A minibinder for an actinomycete response regulator

The binder covers a surface formed by nonpolar helix side chains and bordered by polar and charged loops. That surface belongs to the target, an actinomycete response regulator whose full protein has a CheY-like receiver domain and a helix-turn-helix DNA-binding domain.

Target sequence: MSPARDSRTSPEPGTSPAQASEPADAALRVILVDDENLIRSALATMLSLEADLDVRGEAATVADGLCLAEAVQPDVAVLDLQLPDGDGLELAARIGEASPATRCLVLTSHARPGYLKRALAQGVLGFLPKTSSADQLARAVRSVAAGRRQGWI

Starting binder sequence: MSKTERILKNLHRIIDEALNILEHRLKNADDDDIERTERLLAMARRFKAVMEKAESEEEIKKLARAFYRFLARVRDGADEDDAEAAFEELRR

Predicted starting complex, target first:
Amino acid sequence: MSPARDSRTSPEPGTSPAQASEPADAALRVILVDDENLIRSALATMLSLEADLDVRGEAATVADGLCLAEAVQPDVAVLDLQLPDGDGLELAARIGEASPATRCLVLTSHARPGYLKRALAQGVLGFLPKTSSADQLARAVRSVAAGRRQGWI
Amino acid sequence: MSKTERILKNLHRIIDEALNILEHRLKNADDDDIERTERLLAMARRFKAVMEKAESEEEIKKLARAFYRFLARVRDGADEDDAEAAFEELRR
Repeated sequence: MSPARDSRTSPEPGTSPAQASEPADAALRVILVDDENLIRSALATMLSLEADLDVRGEAATVADGLCLAEAVQPDVAVLDLQLPDGDGLELAARIGEASPATRCLVLTSHARPGYLKRALAQGVLGFLPKTSSADQLARAVRSVAAGRRQGWI
Repeated sequence: MSKTERILKNLHRIIDEALNILEHRLKNADDDDIERTERLLAMARRFKAVMEKAESEEEIKKLARAFYRFLARVRDGADEDDAEAAFEELRR
């Protein structure tokens, strides 16, 4: 007979996380890396309108984006393809090492065939134009967080 | 500060920054760019006026989405019809 009165489902003081029921804890944690400050800020603001998305930080370079991803351990990193100190696919690979649970979505103004091929080879799940609508971007973030491919991939 | 108030504050900052960039560009524009830059500046000013009157969360959401579309289209060299369409969706 298995122990039917089982209070051993980790009844320790941390097993009743009433304070962990905050909506922000249930939201997908997102970071943005893009060197165009104005449009990055507008994108962050627009994504923050979604109740299930929580933009946890922004960066403008590969180096700062990597530090941010390591500190935040986000669900999704939204990466610009062209950054001043490297490219977004390089950053995605490095995030995969520093934060293995993070899924990457790459945005670009102009897709080049070589970048699309690299994105597929590196396991980037989403590859979209920067001109995608707010709804398309929010849907892509949600799908990529769930491990689904989005956009030109 | 509420989430909605924070978003509105961010929009205010972003729209003001866009205005500053466009005003600076207009002062440095050659003849070929003056008319386009003036129209973009006029549009950004309309966004600012709408922002200053926004009261509801729905109005703020529409503003944020429309302004993002405006910035994305302007950066890609989209014509003024695309920018006007984004603004008109806001006003409905």

The 92-residue binder meets the target through its first and third helices. Every replacement is made in the binder, and each candidate is built from and compared with the running best, initially the starting design. All structures and outcomes here are a model's predictions, plausible but unverified by experiment.

What does Ile21Pro do in helix 1, where the isoleucine only grazes the target's Leu38?

Prediction: The candidate is inferior by the score. Proline makes no lasting contact, the binder's Ile14 and Glu17 lose Leu38, and its Tyr68 loses the target's Ile39. Proline probably distorts the helix.

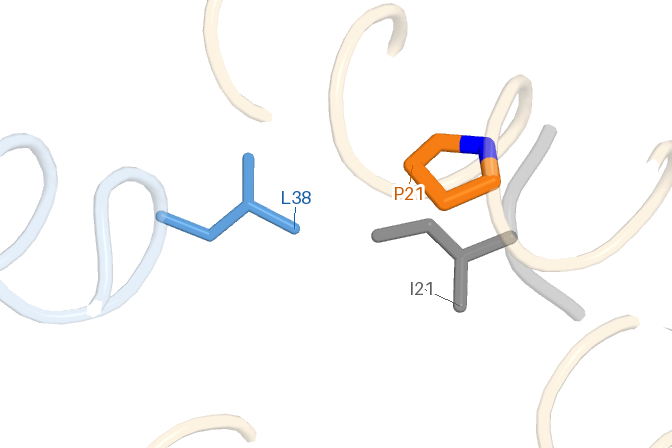
Ile21Pro beside target Leu38, with the old side chain gray, the new one orange and target residues blue. The close-ups each come from a single predicted structure, whose polar contacts are dashed; a bond that most other predictions lack is treated as absent in the text.

Ala18, in helix 1, also brushes the target's Leu38. How does Ala18Gly fare?

Prediction: Predicted binding is reduced. The light contact remains, so the cause may be glycine's flexibility, which destabilizes helices.

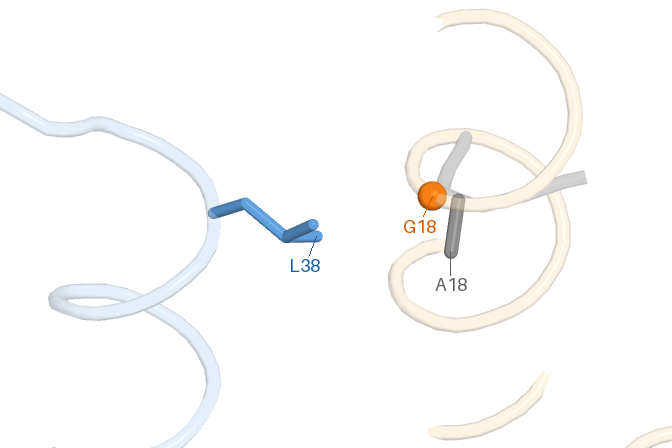
Ala18Gly near target Leu38.

Ile14, in helix 1, rests against the target's Leu38, Ser41 and Ala42. What follows from Ile14Thr?

Prediction: The candidate is far less likely to bind, by the model, which finds no reliable placement for it. Threonine is smaller and more polar, probably a poor cover for this largely nonpolar patch.

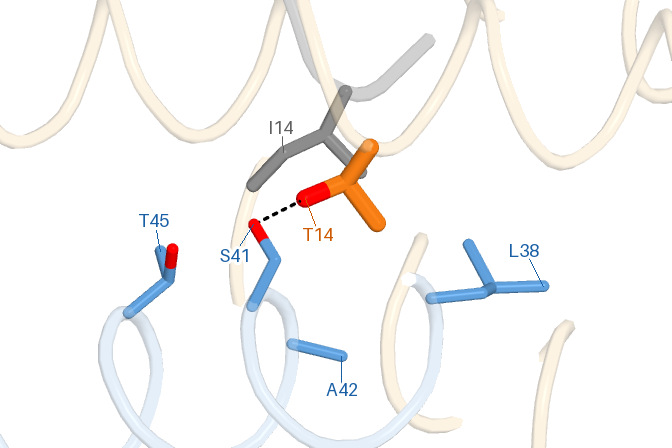
Ile14Thr with target Leu38, Ser41, Ala42 and Thr45.

What if Ala18Arg is combined with Leu71Ile in helix 3? Ala18 skims the target's Leu38, while Leu71 lies against it.

Prediction: Predicted binding is sharply reduced, and the binder's position becomes uncertain. A bulky charge or altered branching could disturb packing around Leu38, but the effects cannot be separated.

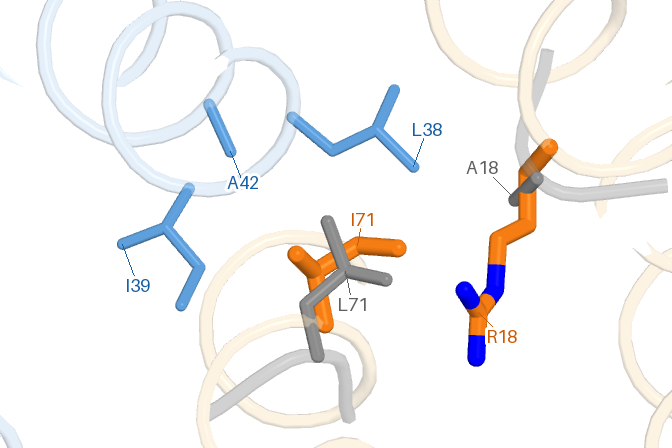
Leu71Ile and Ala18Arg with target Leu38, Ile39 and Ala42.

Arg65, in helix 3, forms salt bridges with the target's Glu50 and Asp135 and touches Ala134. What comes of Arg65Tyr?

Prediction: By the score, it is far inferior, with no dependable docking arrangement. A rigid, uncharged ring likely suits this acidic edge less than flexible, positive arginine does.

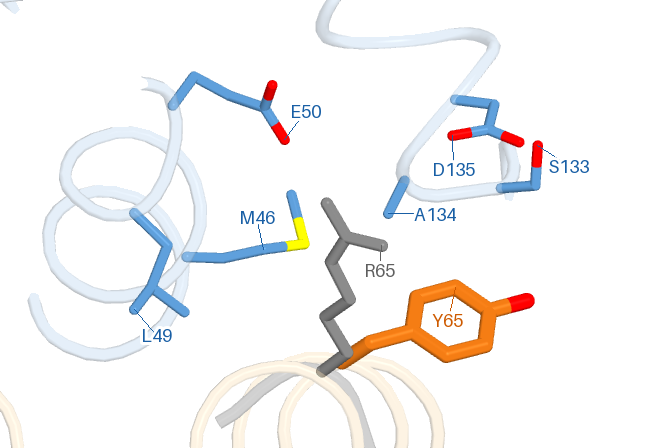
Arg65Tyr with target Met46, Leu49, Glu50, Ala134 and Asp135.

Tyr68, in helix 3, nestles among the target's Ile39, Ala42, Leu43, Met46 and Leu137 and hydrogen-bonds to the Lys130 backbone. Nearby Arg73 has no consistent contact. How do Tyr68Val and Arg73Tyr perform together?

Prediction: The model makes this candidate less likely to bind. Val68 reaches only Ala42 and Met46, Tyr73 stays unengaged, and the binder's Arg65 loses its bridge to Glu50. An underfilled pocket is a plausible cause, though neither replacement is isolated.

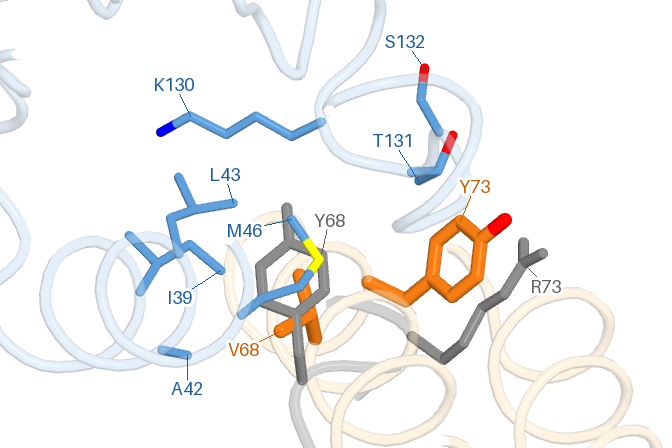
Tyr68Val and Arg73Tyr with target Ile39, Ala42, Leu43, Met46 and Lys130.

Arg13, in helix 1, just reaches the target's Ser41. What happens when Arg13His accompanies Tyr68Ser, at the same tyrosine pocket?

Prediction: Predicted binding is greatly reduced, and the model cannot settle on a complex. Small, polar serine presumably leaves the nonpolar pocket empty, although His13 may contribute.

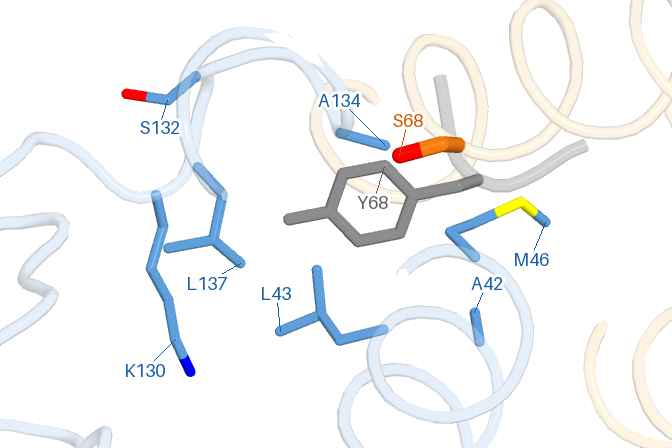
Tyr68Ser with target Ala42, Leu43, Met46, Lys130 and Leu137.

Arg75, in helix 3, hydrogen-bonds to the target's Ser109 and lies against Lys130, which is also positive. What is the effect of Arg75Glu?

Prediction: This candidate is far superior by the score and becomes the running best. Glu75 forms a salt bridge with Lys130 and contacts Ile39, while the binder's Ala72 gains the target's Thr131. Turning repulsion into attraction probably outweighs the lost hydrogen bond.

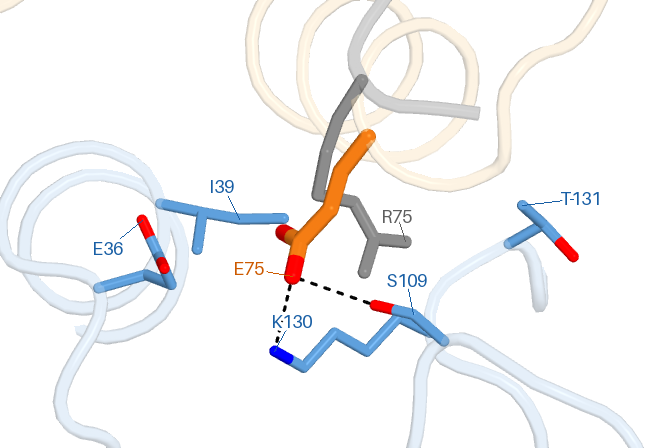
Arg75Glu with target Ile39, Ser109 and Lys130.

Ala72, in helix 3, now sits against the target's Lys130 and Thr131. How does Ala72Gln compare?

Prediction: It is much less likely to bind, by the model. Glutamine hydrogen-bonds to the backbone of Lys130 and Ser132, but the binder shifts: its Ala64 and Arg65 leave the target's Leu49, and Arg65 also leaves Ala134. The longer side chain seems to cost more packing than its bonds repay.

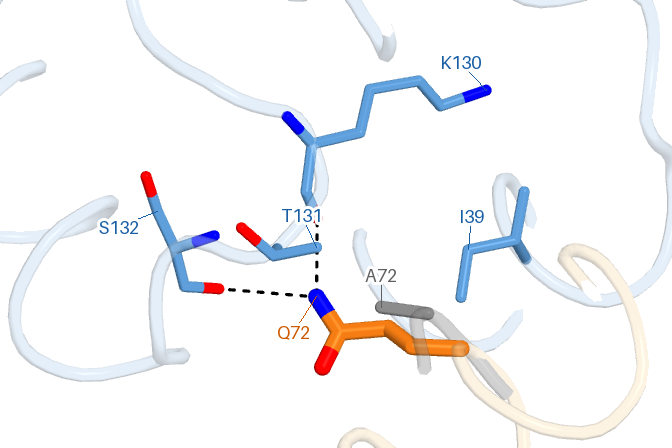
Ala72Gln with target Lys130, Thr131 and Ser132.

Asn10, in helix 1, lightly touches the target's Thr45. What does Asn10His bring?

Prediction: The score rates it inferior. Histidine touches Thr45 just as lightly, and the binder's Arg65 loses the target's Leu49. The local contacts offer no clear explanation.

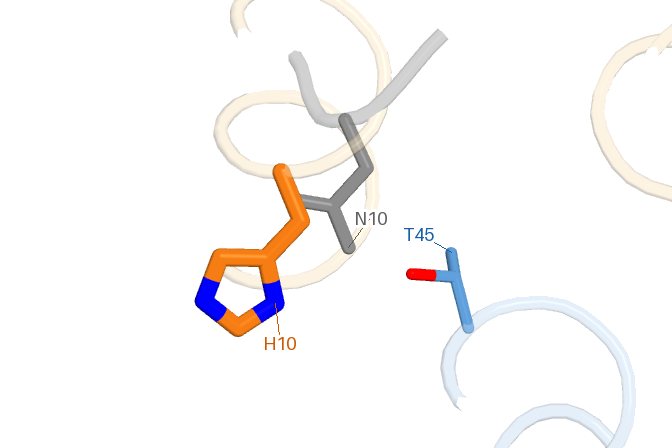
Asn10His near target Thr45.

What about Ala72Thr, at the alanine lying against the target's Lys130 and Thr131?

Prediction: Predicted binding is reduced. Threonine keeps only Thr131, the binder's Tyr68 and Leu71 lose the target's Ile39, and Glu75 loses its salt bridge. Like glutamine, threonine appears too large for this spot.

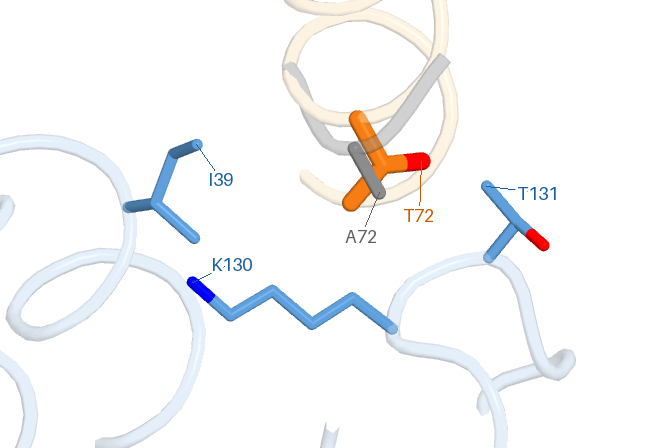
Ala72Thr with target Ile39, Lys130 and Thr131.

Tyr68 still fills its nonpolar pocket and bonds to the target's Lys130 backbone. How does Tyr68Leu fare?

Prediction: The candidate is markedly inferior by the score. Leucine contacts only Ala42 and Met46. The Glu75 salt bridge goes, as do the binder's Arg65 and Ala72 contacts with the target's Leu49 and Thr131, respectively. Hydrophobicity alone seems insufficient without tyrosine's reach and hydroxyl.

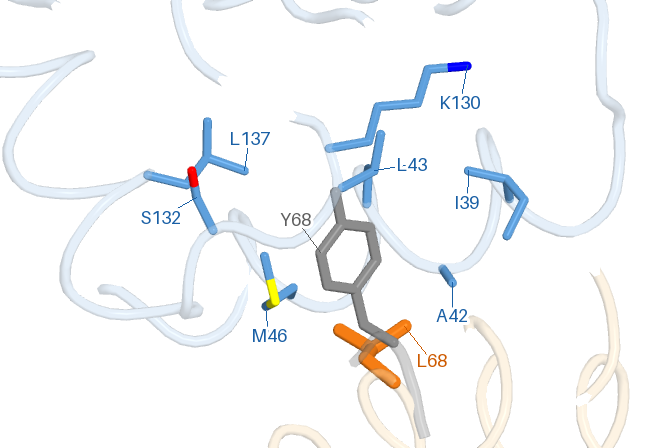
Tyr68Leu with target Ile39, Ala42, Leu43, Met46, Lys130 and Leu137.

Asp76, in helix 3, leans on the target's Thr131. What results from Asp76Ala?

Prediction: Predicted binding is improved, making this the running best, with Glu75 retained. Alanine only brushes the target's Ser109, His110 and Thr131, so tighter packing is an unlikely reason. It may stabilize the helix or avoid partly burying an unpaired charge.

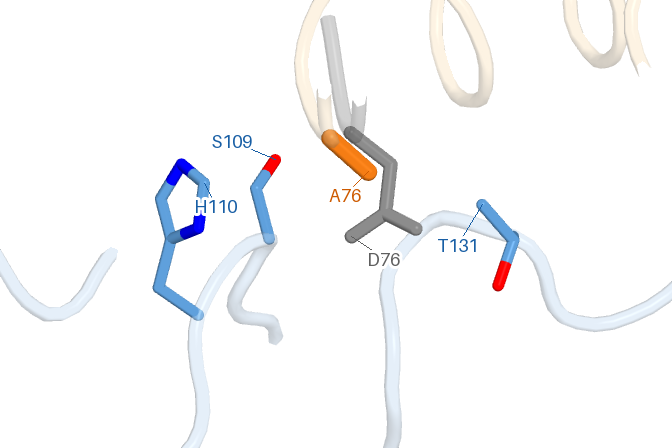
Asp76Ala with target Ser109, His110 and Thr131.

Lys61, in helix 3, rests on the target's Leu49, while Glu80, in helix 4, has no persistent contact. What do Lys61Ala and Glu80Val do together?

Prediction: The candidate is more likely to bind, by the model, and both replacements join the running best. Ala61 keeps Leu49, and Val80 remains unengaged. The binder's Lys3 gains a hydrogen bond to the Leu49 backbone, Ile7 gains the target's Thr45 and Arg73 gains Thr131, though Ala64 loses Leu49. A shorter residue at 61 might let the helices settle, but neither replacement can be credited alone.

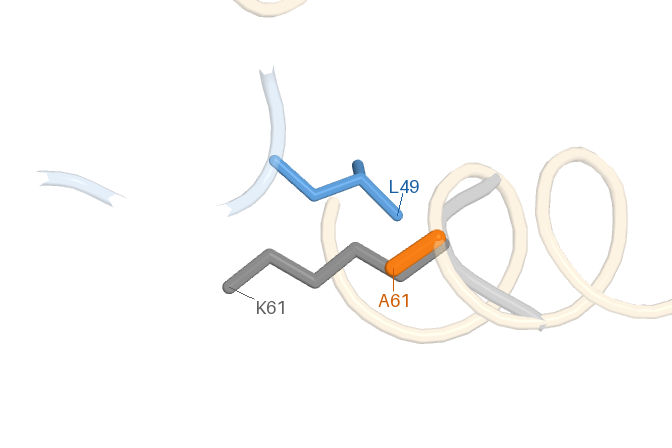
Lys61Ala beside target Leu49.

In helix 1, Ile14 covers the target's Leu38, Ser41 and Ala42, and Glu17 also meets Leu38. What is the outcome of Ile14Leu with Glu17Ile?

Prediction: Predicted binding is reduced. Both positions keep their partners, but the binder's Arg69 and Arg73 lose the target's Ser133 and Thr131, respectively. The new shapes may tilt the binder, though the contacts do not show which replacement matters.

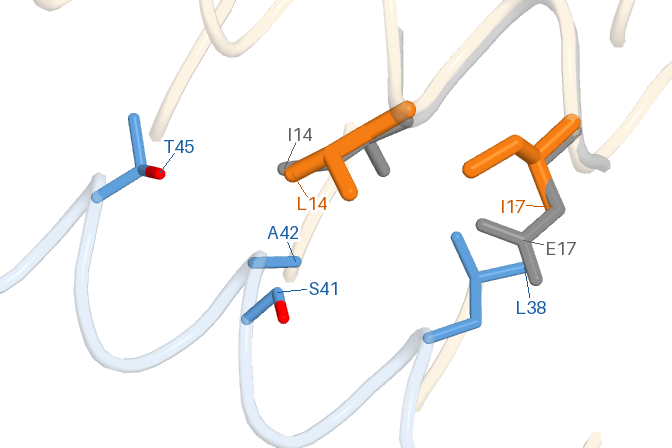
Ile14Leu and Glu17Ile with target Leu38, Ser41, Ala42 and Thr45.

The best design overall carries Lys61Ala, Arg75Glu, Asp76Ala and Glu80Val. It is far superior to the start by the score, and its interface is modelled with confidence.

Final binder sequence: MSKTERILKNLHRIIDEALNILEHRLKNADDDDIERTERLLAMARRFKAVMEKAESEEEIAKLARAFYRFLARVEAGADVDDAEAAFEELRR

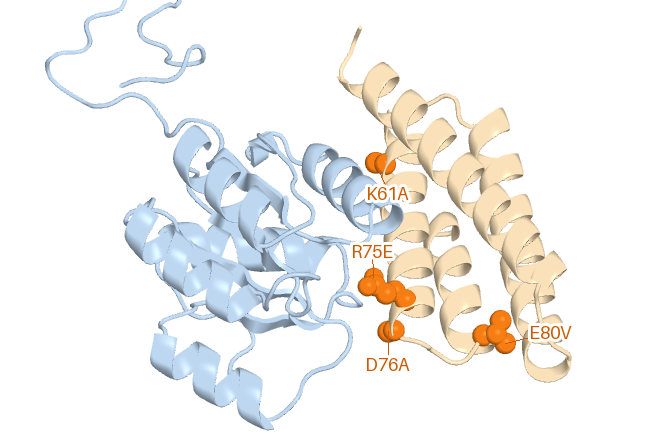
The final complex, with the target pale blue, the binder pale orange and side chains that differ from the start as orange spheres.

For this target, the predictions favor tyrosine at binder position 68, filling the nonpolar pocket and bonding to the Lys130 backbone, and glutamate at 75, pairing with Lys130 despite the target's nearby Asp34 and Asp80. They favor isoleucine at 14 over the Leu38 and Ala42 patch, supported by the binder's Ile7, Leu11 and Leu71 along the same target helix. Arginine is preferred to tyrosine at 65, although in the final complex it packs against the target's Leu49 and Ala134 without its original salt bridges. Small alanine suits 72 and 76, facing the loop around the target's Thr131, and alanine at 61 is favored at least alongside Val80.

The predictions argue against a positive charge at 75, smaller side chains at 68, larger ones at 72, threonine at 14, histidine at 10, and glycine or proline where helix 1 passes the target's Leu38.